# Fitting an antibody to the mixed surface of a UPF0250 protein

The site on UPF0250 protein CUN60_10795, from Pseudomonadota, posed a problem of mixed chemistry. Hydrophobic side chains lay among charged residues and exposed backbone groups, and an antibody covering the former risked stripping water from the latter. All structures and binding outcomes here were predicted computationally, and none was measured in an assay.

Target sequence: MSENSKMEELLQFPCSFAIKIMGFNHPELIAEVSAIIIKHTEGFNHEKDLQYKLSRAGNYLSITANINATSKAQLDSIYLALNSHPLVKITL

Starting antibody Fv: VH: EVKLEESGGGLVQPGGSMKLSCVASGIDFSRKNFSWVRQSPEKGLEWVAEIFNKYEGLATHYAASVKGRFTISRDDSKSSVYLQMNNLRPEDTGIYYCTTIDKGPHIKYYWGQGTSLTVSS VL: DIVLTQSPASLAVSLGQRATISCRASESVSEGDIDLLNWFQQRPGQPPKLLIYAASRLASGVPARFSGSGSGTDFSLNIHPMEEDDTAMYFCQQTVVETATFGGGTKLEIK

A model of the two together, with the target as the first chain:
Amino acid sequence: MSENSKMEELLQFPCSFAIKIMGFNHPELIAEVSAIIIKHTEGFNHEKDLQYKLSRAGNYLSITANINATSKAQLDSIYLALNSHPLVKITL
Amino acid sequence: EVKLEESGGGLVQPGGSMKLSCVASGIDFSRKNFSWVRQSPEKGLEWVAEIFNKYEGLATHYAASVKGRFTISRDDSKSSVYLQMNNLRPEDTGIYYCTTIDKGPHIKYYWGQGTSLTVSS
Amino acid sequence: DIVLTQSPASLAVSLGQRATISCRASESVSEGDIDLLNWFQQRPGQPPKLLIYAASRLASGVPARFSGSGSGTDFSLNIHPMEEDDTAMYFCQQTVVETATFGGGTKLEIK
Repeated sequence: MSENSKMEELLQFPCSFAIKIMGFNHPELIAEVSAIIIKHTEGFNHEKDLQYKLSRAGNYLSITANINATSKAQLDSIYLALNSHPLVKITL
Repeated sequence: EVKLEESGGGLVQPGGSMKLSCVASGIDFSRKNFSWVRQSPEKGLEWVAEIFNKYEGLATHYAASVKGRFTISRDDSKSSVYLQMNNLRPEDTGIYYCTTIDKGPHIKYYWGQGTSLTVSS
Repeated sequence: DIVLTQSPASLAVSLGQRATISCRASESVSEGDIDLLNWFQQRPGQPPKLLIYAASRLASGVPARFSGSGSGTDFSLNIHPMEEDDTAMYFCQQTVVETATFGGGTKLEIK
């Protein structure tokens, strides 16, 4: 039985949190995703805190953004902003 | 409480035109992206077209089978999405669903009840 | 285009038992660590409803008796225990490419 589906209820802030994003392969994607995250968190450095991998066909980027999550409200704001972006396909 | 209600389907001859409408309620329409998905016994479920919201540039995308013949549009003041279909073919026959999605982390897919289109000579 | 082949085309399962539906993709639907494969339920006379996304994640409001597994090209939907309301068509869908394709469907009913 996985305990990860209950972790959001048990998260103690502040904590490290990994946001997964699949986006369309576009020159501005990384910059746009980084700008959203920086707007809602302190100390985020995309060169250090963001990893990405090109899809096999080259159409998408799979992004992992590691942030210092300070509250549920902060996380919700980040997901809302990411979900509004046309280059973002899915967030996890 | 979210409702997507399609209308405008019917019987049309090959080569004809038809415009479908989708009226949405219970959502923040101006921030949602919308798609049309069709269903037929022969081809099953098939994605047709999508339109992004105005804050994301109203970008549109089409399946290859309909590109050049179909146009998706929206009117945010009427909370409505449209699909203009020109030069219709028998293979366009099916039930057309209007859909919208929340992208995550807990994805929600909303579908209308569908409107039926028959293209028959 | 990525072709999704579902099996079986039709399945009858006794109440309380396990139903297993397969979806095989003609090429991998995995990008990075994400399998871009969804499962939909369509009851007679209703539009499709999302059950599973990203291969194994339950959509909002979907009971835990539904589960998804697999990766790459081979995926399964499990329903356990089978209930009367689960009589429906089930479709897999890939969204790894812009031309999203669906499987041909599996009809599930009570034995």

Numbering is sequential along each chain. Antibody residues are labelled VH or VL, and unlabelled residues belong to the target. Each design was compared with its parent, the best design up to that point.

## CDR-L1 and the target's strands

The first mutation was VL Glu31Phe. The glutamate had packed against Met22 and Ser55, hydrogen-bonded to Ser55 and the Arg56 backbone, and formed a salt bridge with Arg56. Upon mutation, the predicted complex formed about as readily, and the parent was kept. The ring lay against Met22 and Tyr60, perhaps just repaying the lost polar bonds.

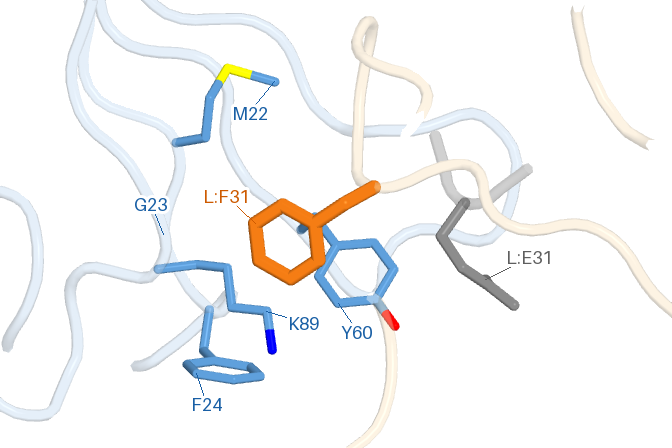
VL Glu31Phe near Met22 and Tyr60, with the old binder overlaid on the new pose, the old side chain gray, the new one orange and target residues blue. The close-ups each come from a single predicted structure, whose polar contacts are dashed; some don't hold up in repeat predictions, and the text doesn't count them.

VL Ile34Arg replaced a side chain that rested on Met22 and Leu92. Predicted binding was diminished. The arginine could not be placed reliably, so no contacts explained the result, though a charge would be expected to suit these nonpolar neighbours poorly.

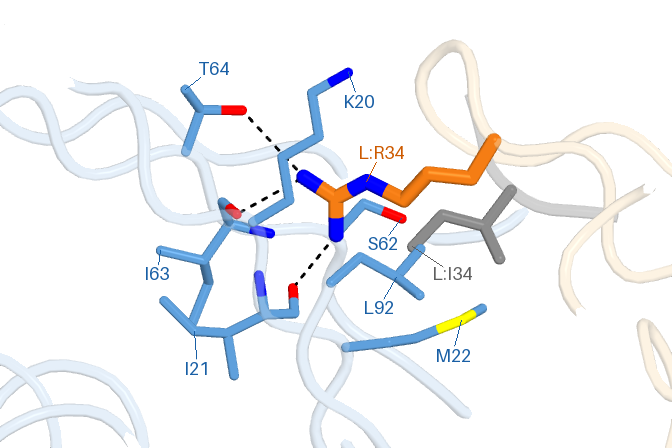
VL Ile34Arg with Lys20, Met22 and Leu92.

## CDR-H2 and the loop around Pro86

VH Glu56Tyr altered a residue lying against Ser84, His85 and Pro86. It probably made little difference to binding and was not retained. The tyrosine met Phe24 and Pro86, but VH Lys103 lost its backbone hydrogen bond to Thr91 and VL Asp33 its salt bridge to Lys20, which may have cancelled any gain.

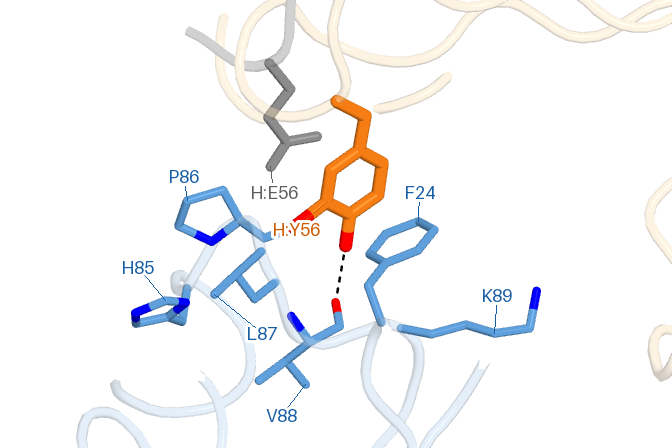
VH Glu56Tyr near Phe24 and Pro86, with the old binder overlaid on the new pose.

VH Asn53Leu changed a residue that only grazed Ser84. This variant was expected to bind more tightly and became the parent. Leucine packed on Pro86, while VH Tyr55 gained packing with His26 and Leu87 and a hydrogen bond to Glu28. A nonpolar partner for the proline ring plausibly settled the loop, outweighing some lost CDR-H3 contacts.

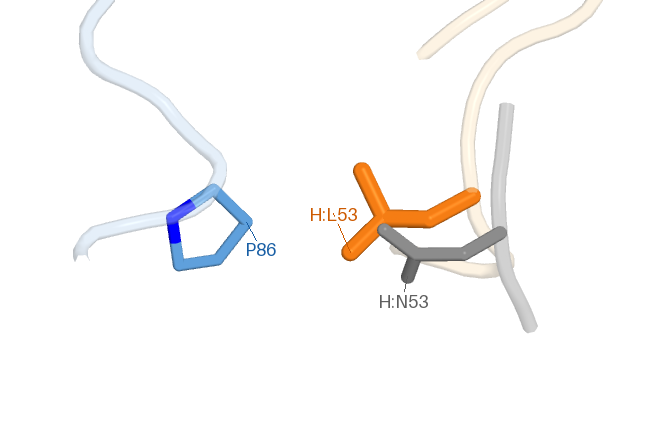
VH Asn53Leu beside Pro86, with the old binder overlaid on the new pose.

## The patches at Met22, Phe24 and Ile90

VL Glu31Phe was tried again in this parent, where the glutamate still touched Met22 and Ser55 and paired with Arg56. It came out ahead in the prediction and was carried forward. The pose shifted, bringing the ring against Met22, Ser55, Leu61 and Ser62, and VH Lys103 regained its backbone bond to Thr91. Some hydrogen bonds to Arg56 were lost. Since the same mutation had been neutral earlier, its value apparently depended on the pose available with VH Leu53.

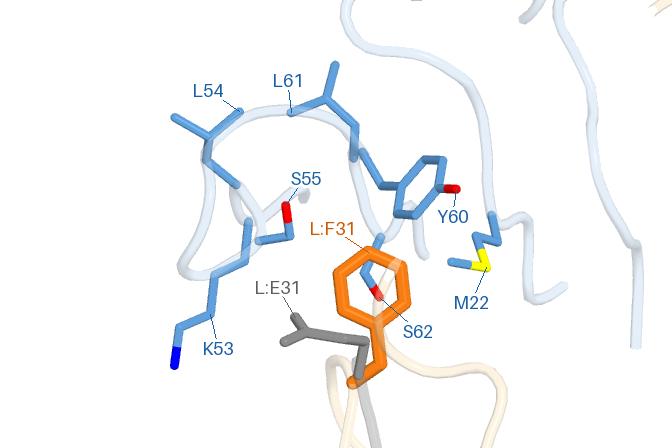
VL Glu31Phe with Met22, Ser55, Leu61 and Ser62.

VH Phe52Leu shrank a residue that packed on Phe24. The modelled complex formed about as readily, leaving the parent unchanged. Leucine kept that contact, suggesting that hydrophobic bulk served without an aromatic ring.

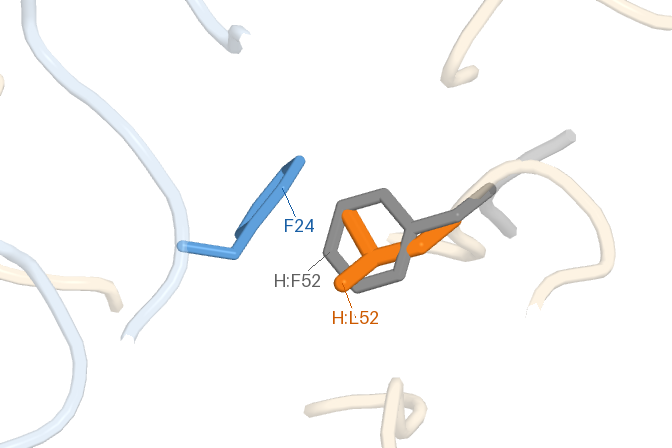
VH Phe52Leu beside Phe24.

VL Thr95Phe enlarged a residue that scarcely reached Met22. Predicted binding was essentially unaffected, so threonine stayed. The ring reached Ile90, as did VH Ile101, but VH Ile107 lost its contact there. Packing seemed to have been redistributed without a net gain.

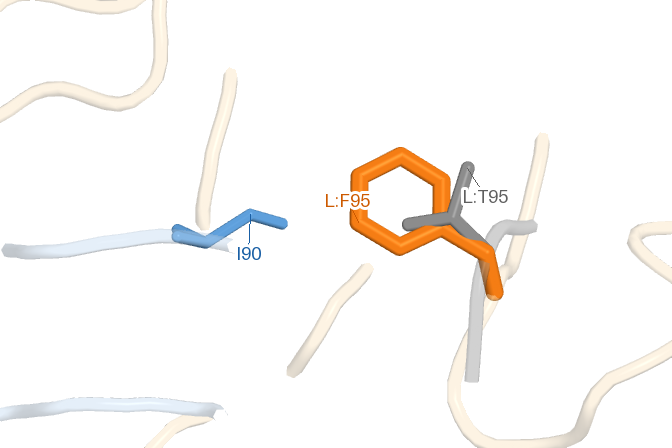
VL Thr95Phe beside Ile90.

## Loop residues near Ser62, Asn83 and Ile90

VL Gly32Asp added a side chain where glycine had brushed Ser62. It probably impaired binding, despite new salt bridges to Lys20 and Lys53 and a hydrogen bond to Ser62. VH Lys103 lost its bonds to the backbone of Asn83 and Thr91, and VH Pro105 left Tyr79. The local charge pairing may have come at the expense of the CDR-H3 fit.

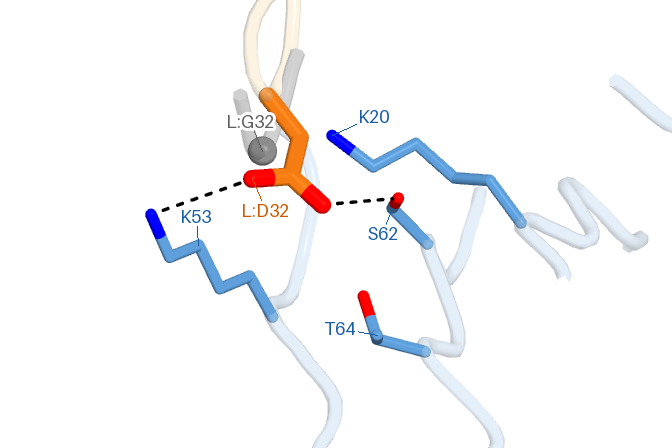
VL Gly32Asp with Lys20, Lys53 and Ser62.

VH Gly104Ala modified a residue whose backbone hydrogen-bonded to Asn83. This variant was expected to bind less tightly. Alanine touched Asn83 without that bond, VH Pro105 left Tyr79 and Leu92, and VH Lys103 lost its bond to Thr91. Even a methyl group seemed enough to displace this turn.

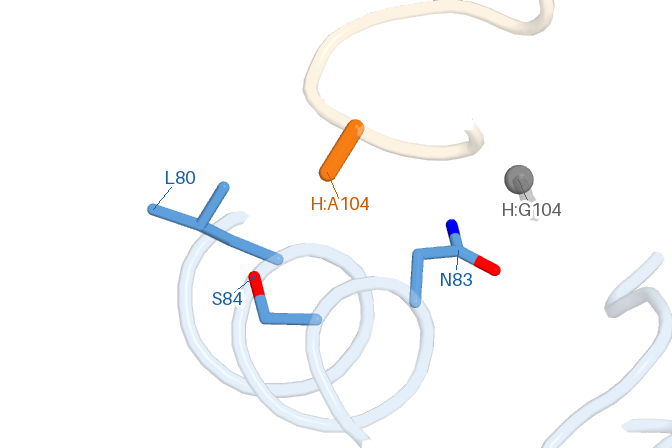
VH Gly104Ala near Asn83, with the old binder overlaid on the new pose.

VL Thr95Val revisited the threonine at the fringe of Met22. It came out level in the prediction and was set aside. Valine made equally little contact, and VH Ile107 again left Ile90. As with phenylalanine, added hydrophobicity here brought no evident benefit.

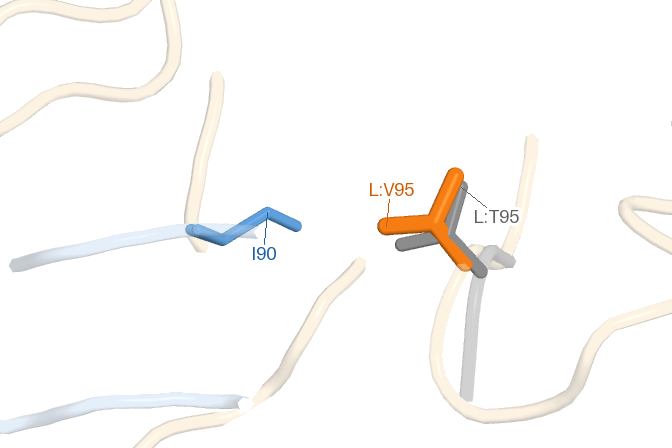
VL Thr95Val near Ile90.

## Around Pro86, Arg56 and Ser84

VH Leu53Ser replaced the leucine resting on Pro86. The predicted complex formed far less readily. Serine held no lasting contact, and VH Tyr55 came away from His26 and Leu87. Leucine had therefore probably supported its neighbour's contacts as well as supplying its own.

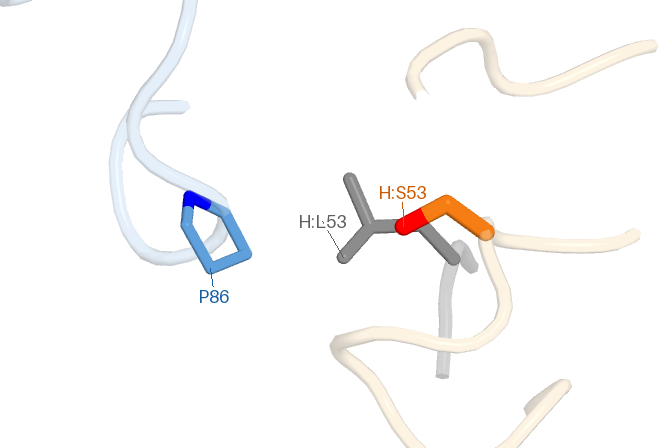
VH Leu53Ser near Pro86.

VL Glu27Pro removed a glutamate that formed a salt bridge with Arg56. Modelled binding was essentially unaffected, and the parent stood. Proline hardly reached Arg56, so the bridge had probably contributed little, as is common for ion pairs exposed to water.

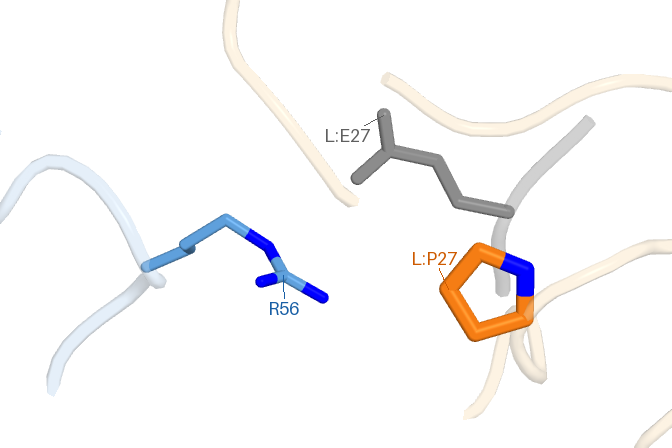
VL Glu27Pro near Arg56.

VL Val97Ile lengthened a residue in marginal contact with Arg56 and Tyr60. It probably made no real difference to binding and was not adopted. Isoleucine found no stable partner, consistent with a peripheral position.

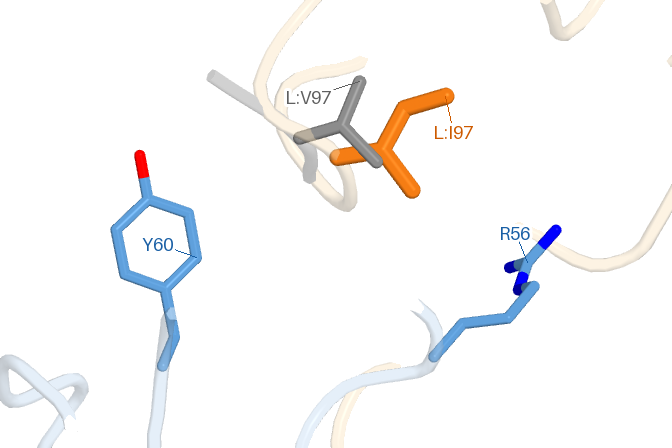
VL Val97Ile near Arg56 and Tyr60.

VH Arg31Lys exchanged a CDR-H1 arginine that hydrogen-bonded to the Ser84 backbone. This variant was expected to bind more tightly and became the parent. Lysine only skimmed Ser84, while VH Tyr55 gained contact with His85. The smaller side chain may have given CDR-H2 room, but the contacts did not clearly explain the gain.

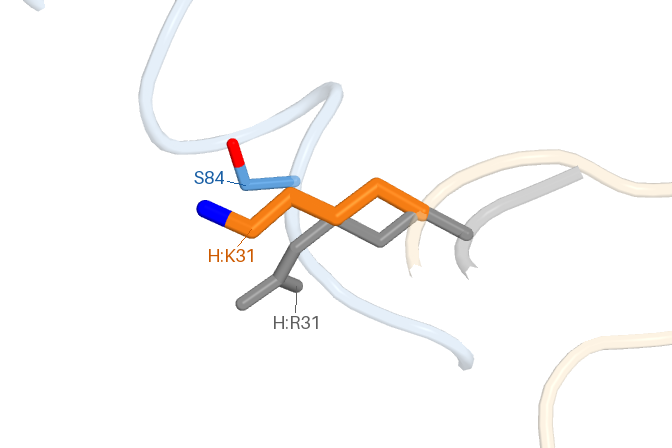
VH Arg31Lys near Ser84.

## CDR-H3 and the target's helices

VH Pro105Tyr replaced the proline seated on Tyr79 and Leu92. It came out far behind in the prediction. Tyrosine touched Asn4, Met7 and Tyr79 but not Leu92. The VH Lys103 bond to Thr91 and a salt bridge between VH Glu50 and Lys89 also disappeared. Proline's compact, rigid ring had likely held the loop in a shape that fitted.

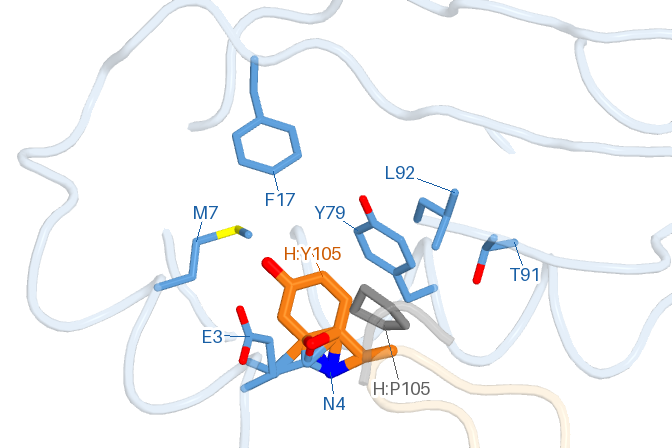
VH Pro105Tyr with Asn4, Met7, Tyr79 and Leu92.

VH His106Glu changed a histidine that packed on Asn4 and Glu8 and hydrogen-bonded to Glu8. The modelled complex formed less readily. Glutamate instead touched Ser2 and bonded to Ser5, plausibly because the like charge of Glu8 repelled it.

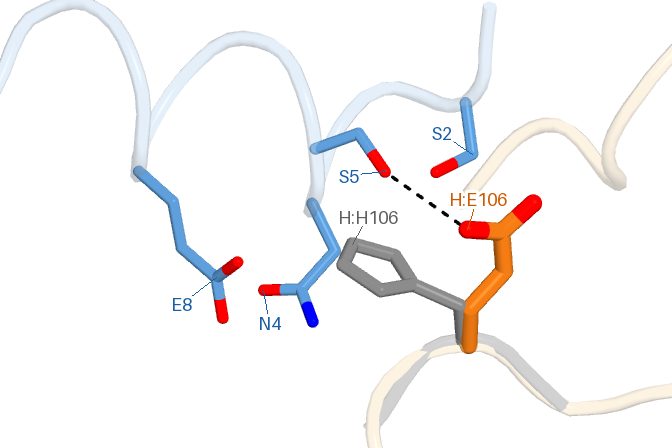
VH His106Glu with Ser2, Ser5 and Glu8.

## The contacts at Pro86 and Met22

VH Leu53Asn restored the starting residue in place of the leucine on Pro86. Predicted binding was greatly diminished. Asparagine made no persistent contact, the pose shifted, and VH Tyr55 lost His26 and Glu28. Together with the serine result, this pointed to a need for nonpolar packing here.

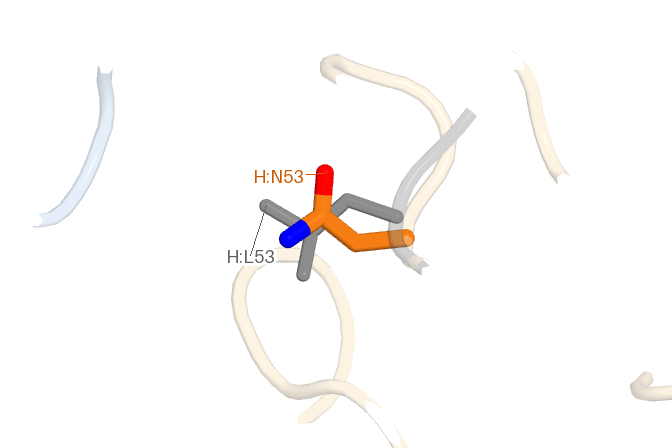
VH Leu53Asn, with the old binder overlaid on the new pose and no target residue close enough to draw.

VL Phe31Tyr added a hydroxyl to the ring lying among Met22, Ser55, Tyr60, Leu61 and Ser62. It probably impaired binding severely. Tyrosine kept only Met22 and Ser62, and VL Leu36 lost Met22. In this pose, the hydroxyl may have lacked room or a hydrogen-bonding partner, forcing the ring out of its seat.

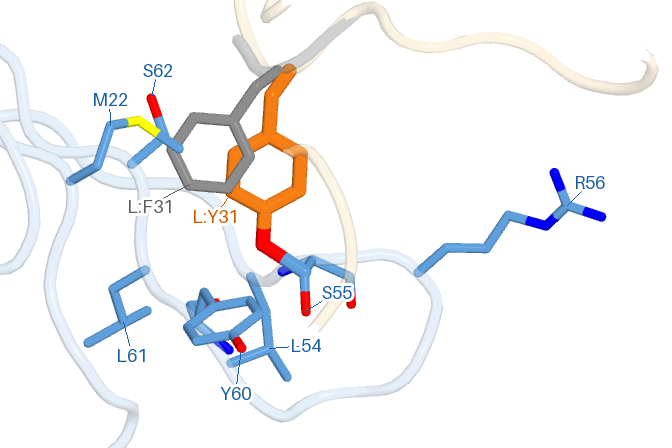
VL Phe31Tyr with Met22, Ser55, Tyr60, Leu61 and Ser62.

## What the target wants from a binder

The best design carried VH Arg31Lys + VH Asn53Leu + VL Glu31Phe. It was predicted to bind far better than the starting antibody, and its interface was modelled with confidence.

Final antibody Fv: VH: EVKLEESGGGLVQPGGSMKLSCVASGIDFSKKNFSWVRQSPEKGLEWVAEIFLKYEGLATHYAASVKGRFTISRDDSKSSVYLQMNNLRPEDTGIYYCTTIDKGPHIKYYWGQGTSLTVSS VL: DIVLTQSPASLAVSLGQRATISCRASESVSFGDIDLLNWFQQRPGQPPKLLIYAASRLASGVPARFSGSGSGTDFSLNIHPMEEDDTAMYFCQQTVVETATFGGGTKLEIK

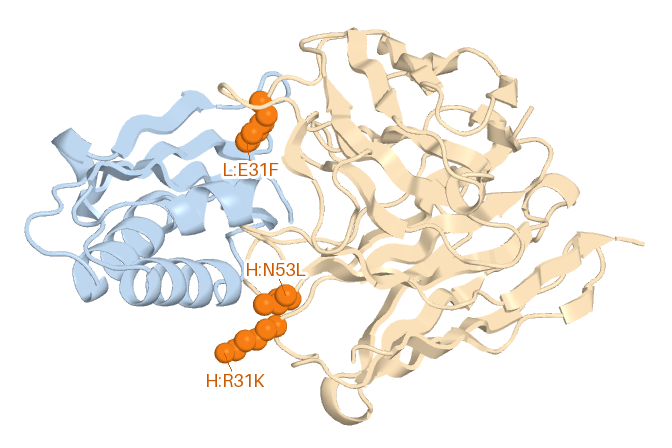
The final complex, with the target pale blue, the binder pale orange and the side chains that differ from the start shown as orange spheres.

The predictions favored two nonpolar anchors. One was VH Leu53 on Pro86, with VH Tyr55 covering His26, His85 and Leu87 alongside. The other, once that leucine was present, was VL Phe31 against Met22 and the strand from Tyr60 to Ser62. They also preferred lysine to arginine at VH 31, for less clear reasons.

In CDR-H3, they favored keeping VH Lys103 bonded to the target's backbone, glycine at VH 104 beside Asn83, proline at VH 105 on Tyr79 and Leu92, and histidine at VH 106 facing Glu8. VH 52, VH 56, VL 27, VL 95 and VL 97 tolerated the replacements tried without gaining from them.

The predictions disfavored small polar residues at VH 53, a hydroxyl on the VL 31 ring, arginine in place of VL Ile34, an acid facing Glu8, and added bulk in the CDR-H3 turn. Even new salt bridges, such as those of VL Asp32, did not pay when CDR-H3 lost its hold on the target's backbone.